# Side-chain requirements of a nanobody against a bacterial plasmid stabilization protein

An exposed strand edge beside a helical surface poses a mixed chemical problem. The strand offers backbone hydrogen bonds, while the helices place nonpolar side chains among polar and charged ones. Here a nanobody addresses such a site on a bacterial plasmid stabilization protein.

Target sequence: MPDTYKLLILSTAAKELQSLREPNYSRIKQRILLLASNPHPRGSSKLTGREGWRIRAGDYRIIYEISDEDKSVTNLHIGHRRNVYKNL

Starting nanobody: QVQLVETGGGLVQPGGSLRLSCTASGFTFSRYAMNWVRQAPGKGLEWLSGINHDGSILYYADSVKGRFTISRDNAKNTLYLQMNSLQPDDTAVYFCAKGEEEDTDDLDFLFALDYWGQGTQVTVSS

Here is the predicted structure of the unmutated complex.
């Protein structure tokens, strides 16, 4: 079995990524791409009270889900910590 | 010259499944992102899904995630769309479309589409 998961990006998350300015764009893009090789990176945590996971990247949060059965990681949202939970 | 030929459409009942294929020629298929779009009667084009050059990154409209699955076979120059749980509002002509630039595999690309096929009709009706 390859160790690499398929990376699924929802259109909402793709738009949120494209709206970021540097250096956050590059930092967050790199964190998302690395989820394919490691869906449980250091600093990831399970969301409280719902399905899904979160990574912190400075003031930003990357919201994603993992399916080990499908060997896939789905990026659902990206947002500033002040706002991201409104979009869940 | 770039050619994209969609097949696999047809008449299905609600809840049914279809698998669409798109055979590509006239360019190096394995270097480009590919996409599925549809046009319902009297409506504009709706982008549904995209896939990067090697299939490692898949993109879905929020409304079709979980029902539709995009895949590709670069050895056969073929793009696929598996559609499950079809409903009457999925009735449309479905097109595959080629990304305009070679895919760099890094999320920076735009889904600017330069060629698409003639489409295949999907009709979901009881």
């Amino acid at each position: 079995m390859p160790d690499t998961y398929k990376l699924l990006i929802l259109s909402t998350a793709a738009k949120e990524l494209q709206s970021l300015r540097e250096p956050n764009y590059s930092r967050i893009k790199q964190r998302i791409l690395l989820l394919a090789s490691n869906p449980h990176p250091r600093g990831s945590s399970k969301l409280t009270g719902r399905e899904g996971w979160r990574i912190r990247a400075g003031d930003y949060r990357i919201i994603y889900e993992i399916s080990d059965e499908d060997k896939s990681v789905t990026n659902l949202h990206i947002g500033h910590r002040r706002n991201v939970y409104k979009n869940l | 010259q770039v050619q994209l030929v969609e097949t696999g459409g047809g008449l299905v009942q609600p809840g049914g499944s279809l698998r669409l294929s798109c055979t590509a020629s006239g360019f190096t298929f394995s270097r480009y992102a590919m996409n599925w779009v549809r046009q319902a009667p009297g409506k504009g084009l709706e982008w549904l899904s995209g896939i990067n050059h090697d299939g490692s990154i898949l993109y879905y409209a929020d409304s079709v995630k979980g029902r539709f699955t995009i895949s590709r076979d670069n050895a056969k120059n073929t793009l696929y769309l598996q559609m499950n749980s079809l409903q009457p509002d999925d009735t449309a002509v479905y097109f595959c479309a080629k990304g305009e630039e070679e895919d760099t595999d890094d999320l920076d690309f735009l889904f600017a589409l330069d060629y698409w096929g003639q489409g295949t009709q999907v009709t979901v009706s009881s």

All structures and outcomes come from computation, not from experiment. Numbering is sequential along each chain and follows no antibody scheme, and residues belong to the binder unless marked as the target's.

Initially, Ser56, Leu58 and Tyr60, in and just after CDR2, pair their backbones with target Leu7, Ile9 and Ser11. In CDR3, Leu107 rests against target Leu17, Lys29, Ile32 and Leu33.

## 1. Asp105Asn and Asp108Val

Relative to the starting design, the candidate with Asp105Asn and Asp108Val is predicted to bind worse. Asp105 has no stable contact, and Asp108 only grazes target Gln18 and Tyr25. CDR3 loses two negative charges, but without a reliable model of the complex, the contacts cannot explain the decline.

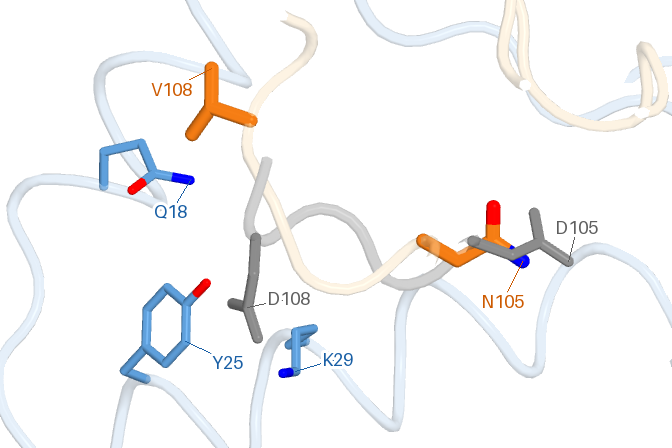
Asp108Val and Asp105Asn are overlaid on the earlier pose, with old side chains gray, new ones orange, and target Gln18, Tyr25 and Lys29 blue. Only one of the repeated predictions is pictured each time, with dashes for its possible hydrogen bonds; only those that persist from model to model count as bonds in the text.

## 2. Leu58Arg and Asp106Lys

In this binder, Leu58Arg with Asp106Lys is predicted to reduce binding. Leu58 lies against target Leu8, and Asp106 brushes target Lys29. No dependable pose emerges, but either a charge beside the target leucine or repulsion between lysines could be responsible.

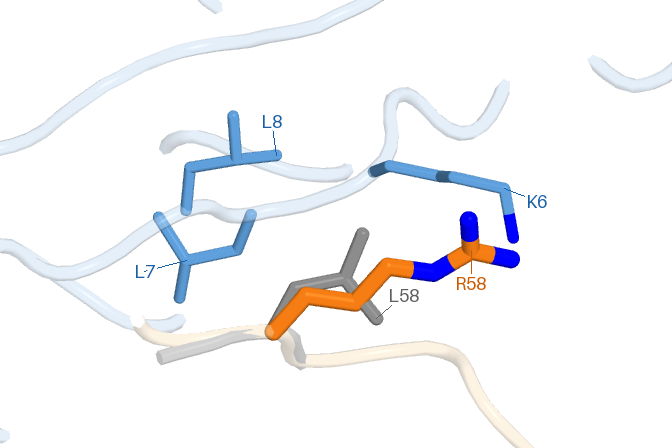
Leu58Arg is overlaid on the earlier pose beside target Lys6, Leu7 and Leu8.

## 3. Ser56Phe and Leu107Trp

Carrying Ser56Phe and Leu107Trp, the candidate is expected to bind much like the running best, which stays unchanged. Phe56 keeps the backbone pairing and adds contact with target Thr4. Trp107 reaches target Ile9 and Ala14 but gives up target Leu33 and a hydrogen bond to target Gln18, while Gly55 loses its bond to target Lys6. Gains and losses may cancel.

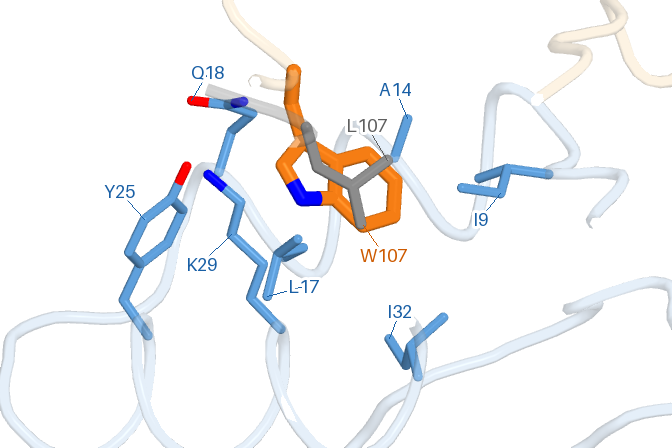
Leu107Trp is shown with target residues including Ile9, Ala14, Leu17, Lys29 and Ile32.

## 4. Leu58Asn and Leu107Lys

For Leu58Asn with Leu107Lys, binding is expected to fall. Both leucines cover largely nonpolar target surface, where an amide or a charged amine would plausibly shed water without compensation. The candidate cannot be placed reliably, and the two effects are inseparable.

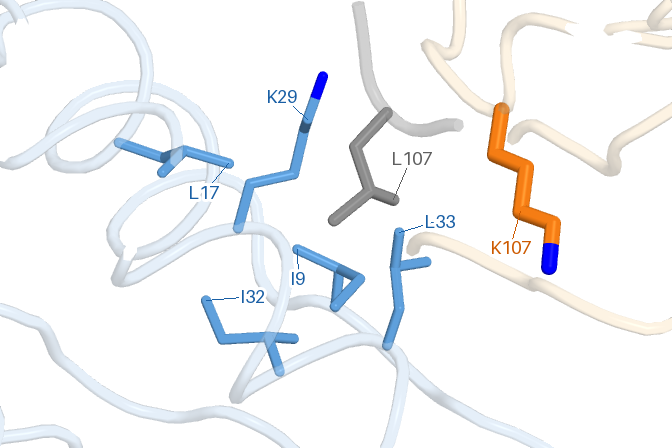
Leu107Lys is overlaid on the earlier pose among target Ile9, Leu17, Lys29, Ile32 and Leu33.

## 5. Gly55Ala

With Gly55Ala in place, predicted binding stays about level. The backbone hydrogen bond to target Lys6 survives, and Leu107 gains contact with target Ile9. CDR2 seems to tolerate the added methyl group, but the starting design remains the running best.

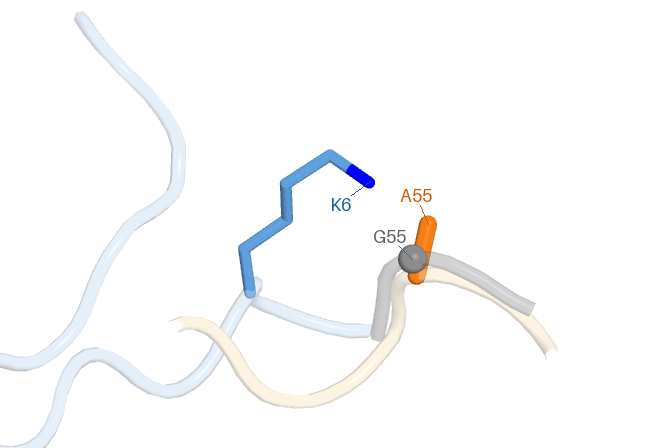
Gly55Ala is shown beside target Lys6.

## 6. Asp106Ala and Leu107Tyr

Relative to the running best, the candidate with Asp106Ala and Leu107Tyr is expected to bind worse. Its pose is uncertain. Alanine removes a carboxylate near target Lys29, and tyrosine brings a hydroxyl toward the nonpolar patch around target Ile32. Since the tryptophan candidate holds level, bulk alone at position 107 is an unlikely cause.

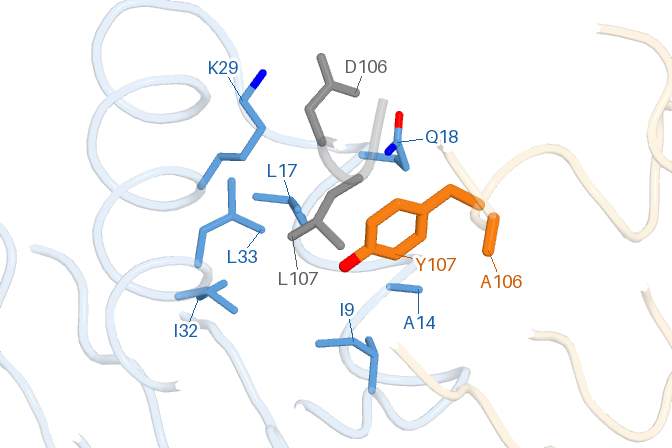
Leu107Tyr and Asp106Ala are overlaid on the earlier pose near target Leu17, Lys29, Ile32 and Leu33.

## 7. Met34Ile, Gly55Ala and Asp105Asn

Together, Met34Ile, Gly55Ala and Asp105Asn boost predicted binding, and all three enter the running best. Position 34 in CDR1 stays off the target, Ala55 keeps the bond to target Lys6, Asn105 grazes target Leu33, and Leu107 again reaches target Ile9. Because Gly55Ala alone is neutral, the gain presumably needs at least one of its companions.

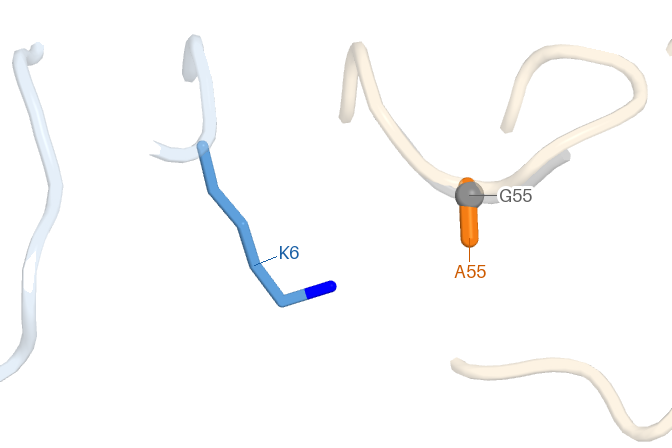
Gly55Ala is shown with target Lys6.

## 8. Ile57Val, Leu58Gln and Phe111Asn

Carrying Ile57Val, Leu58Gln and Phe111Asn, the candidate is predicted to bind far worse than the running best. Ile57 and Leu58 cover target Leu7 and Leu8, whereas Phe111 has no stable contact. No reliable complex results. Every polar replacement of Leu58 accompanies a decline, suggesting a nonpolar preference, although none is tested alone.

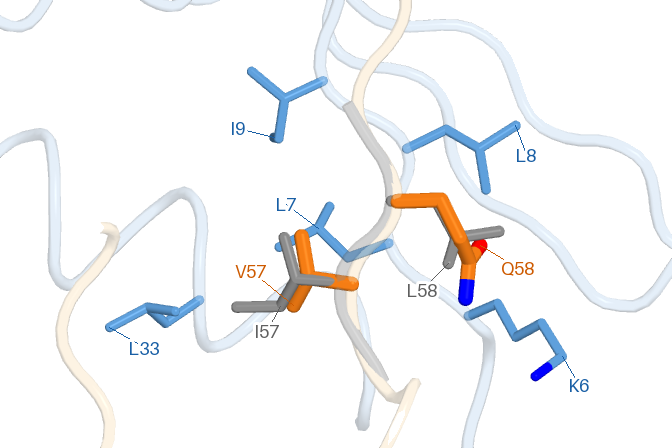
Leu58Gln and Ile57Val are overlaid on the earlier pose along target Lys6 to Ile9.

## 9. Glu100Gln

For Glu100Gln, binding is expected to rise sharply, and the substitution is retained. Neither side chain makes a lasting target contact. Elsewhere, Tyr59 gains contact with target Ser11 and Ala14, and Phe111 with target Gln18, while Leu107 loses target Leu17. Removing a charge from the acidic CDR3 with little change in shape may let the loop settle differently, an indirect effect that the contacts cannot establish.

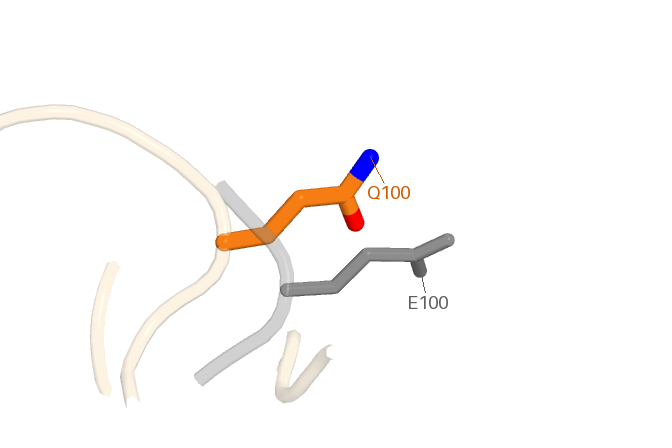
Glu100Gln is shown with no target residue near enough to draw.

## 10. Asp108Val, Phe111Tyr and Ala112Pro

With Asp108Val, Phe111Tyr and Ala112Pro in place, computed binding falls steeply. In the running best, Asp108 now hydrogen-bonds to target Tyr25 and forms a salt bridge with target Lys29, and a valine side chain can do neither. Adding a hydroxyl near target Ala14 and Gln18, or stiffening the loop at the noncontacting position 112, may also hurt. The new pose is unresolved.

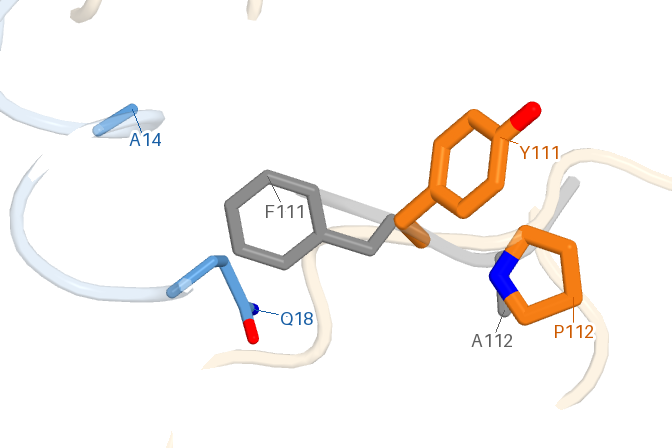
Phe111Tyr and Ala112Pro are overlaid on the earlier pose near target Ala14 and Gln18.

## 11. Ala33Ser and Leu113Arg

The candidate with Ala33Ser and Leu113Arg is predicted to bind better than the running best, and replaces it. Neither position engages the target steadily before or after, yet CDR3 packs more extensively: Leu107 regains target Leu17, Leu110 meets target Ile9, and Phe111 reaches target Tyr25. One or both substitutions may favor this loop arrangement.

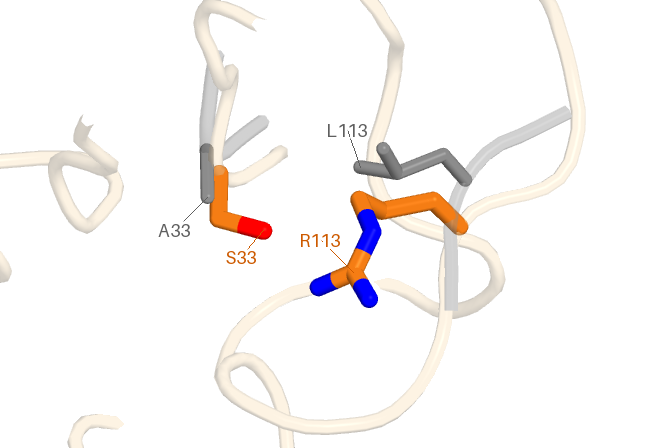
Ala33Ser and Leu113Arg are shown with no target residue near enough to draw.

## 12. Ser33Ala, Gly99Asp and Asp108Gly

In this binder, Ser33Ala, Gly99Asp and Asp108Gly greatly reduce predicted binding. Gly108 merely skims target Gln18 and Tyr25, without the hydrogen bond or salt bridge. Tyr59 shifts from target Ser11 and Ala14 to target Ile9, which Leu110 leaves. The missing carboxylate is a plausible cause, although positions 33 and 99 could contribute from outside the interface.

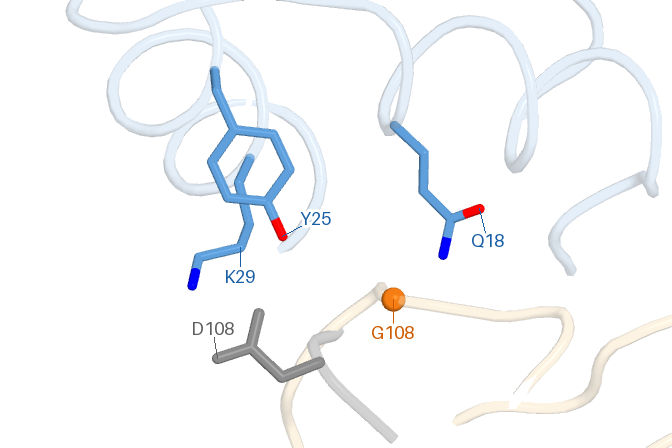
Asp108Gly is shown with target Gln18, Tyr25 and Lys29.

## 13. Phe111Gly

Carrying Phe111Gly, the candidate is expected to bind worse than the running best. The phenyl ring spans target Ala14, Leu17, Gln18 and Tyr25. Glycine holds none of these, and Leu110 also loses target Ile9, suggesting that the ring both covers the helical surface and supports its neighbor.

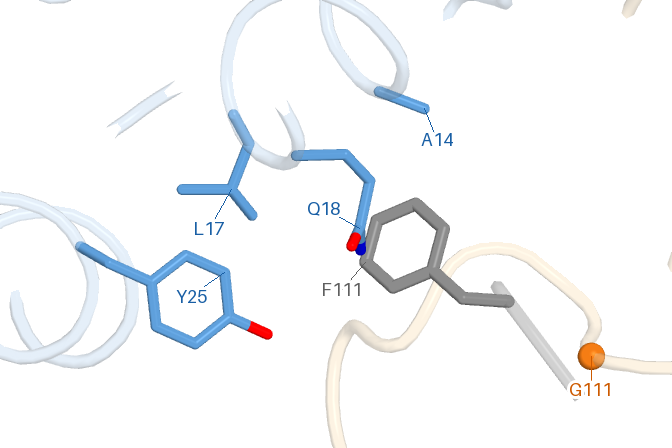
Phe111Gly is shown with target Ala14, Leu17, Gln18 and Tyr25.

## 14. Asp106Tyr

For Asp106Tyr, binding is expected to fall sharply. Asp106 lies against target Lys29, and no trustworthy pose is found with tyrosine. A small acidic residue probably suits this positive neighbor better than a bulky neutral ring, although the aspartate forms no modelled salt bridge.

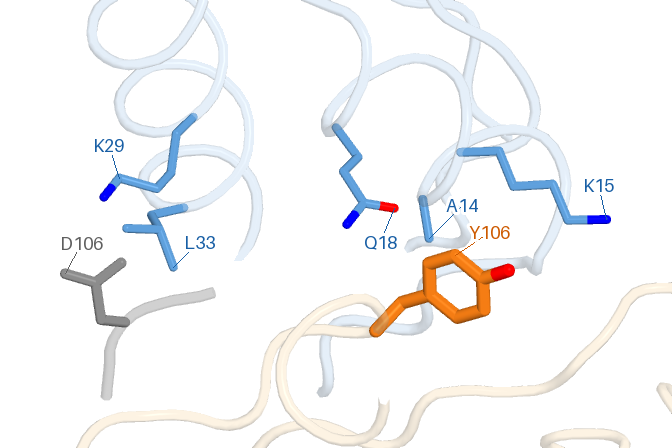
Asp106Tyr is overlaid on the earlier pose near target Ala14, Lys15, Gln18, Lys29 and Leu33.

## 15. Phe111Pro

With Phe111Pro in place, modelled binding falls. Proline keeps none of the phenyl ring's contacts, Leu110 leaves target Ile9, and Tyr59 trades target Ser11 and Ala14 for target Ile9. Since flexible glycine and rigid proline both lose ground, the missing aromatic surface is the likely common cause.

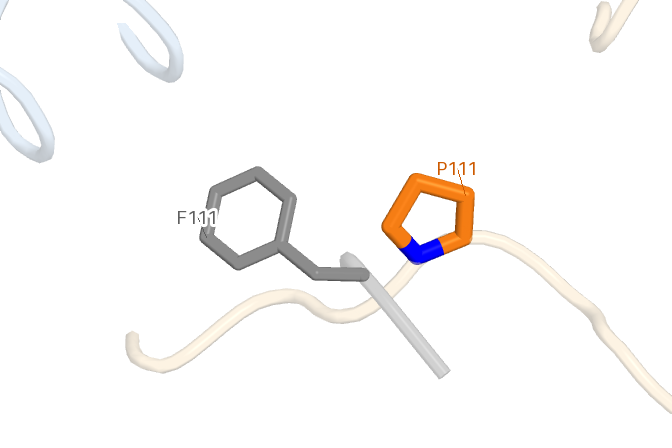
Phe111Pro is shown with the old binder overlaid on the new pose and no target residue near enough to draw.

## 16. Tyr59Asn, Asn105Val and Asp108Glu

Relative to the running best, the candidate with Tyr59Asn, Asn105Val and Asp108Glu is predicted to bind far worse. Asparagine removes the ring lying on target Ser11 and Ala14, valine alters a marginal contact with target Leu33, and glutamate lengthens the acid serving target Tyr25 and Lys29. With simultaneous substitutions and no reliable pose, the cause remains open.

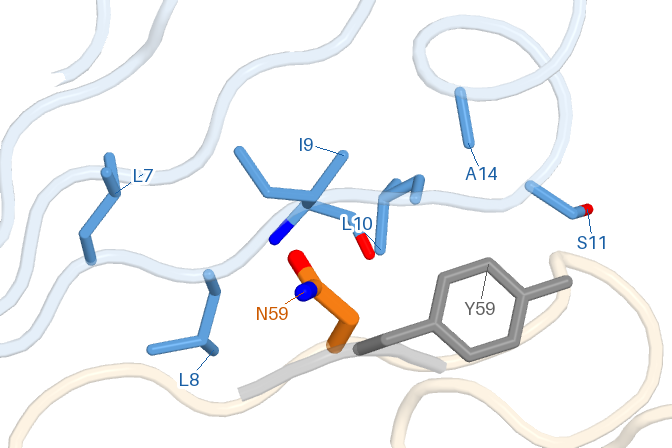
Tyr59Asn is overlaid on the earlier pose near target Leu7 to Ser11 and Ala14.

## The final design and the target's preferences

Candidate 11 is the best overall and is predicted to bind far better than the start, with a confidently modelled interface. It carries Ala33Ser, Met34Ile, Gly55Ala, Glu100Gln, Asp105Asn and Leu113Arg.

Final sequence: QVQLVETGGGLVQPGGSLRLSCTASGFTFSRYSINWVRQAPGKGLEWLSGINHDASILYYADSVKGRFTISRDNAKNTLYLQMNSLQPDDTAVYFCAKGQEEDTNDLDFLFARDYWGQGTQVTVSS

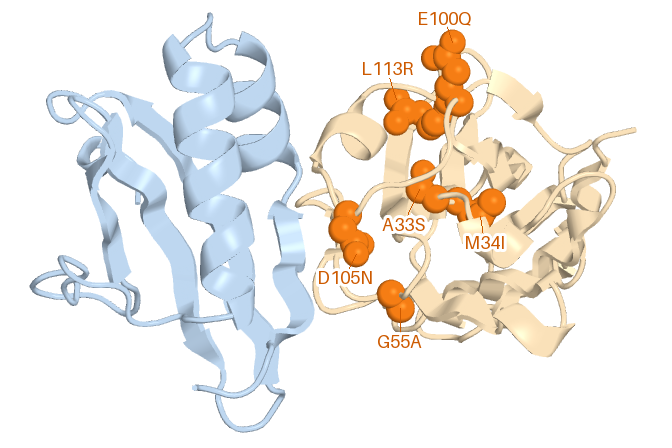
The final complex shows the target in pale blue and the binder in pale orange, with side chains that differ from the start as orange spheres.

The predictions favor preserving the backbone pairing through positions 56, 58 and 60, with nonpolar Ile57 and Leu58 over target Leu7 and Leu8. Alongside, Tyr59 covers target Ser11 and Ala14, and Asp62 hydrogen-bonds to target Ser11 and Thr12. On the helices, the predictions favor a large nonpolar residue at 107, phenylalanine at 111, and aspartates at 106 and 108 near target Lys29.

The predicted gains come from substitutions largely outside the contact surface, most clearly the neutral amide at 100. Each gain makes CDR3 less negative, but this does not appear to extend to the acids facing the target. Single substitutions argue against tyrosine at 106 and against removing the aromatic ring at 111. Combined substitutions argue, less directly, against polar residues at 58 or 107 and against replacing Asp108.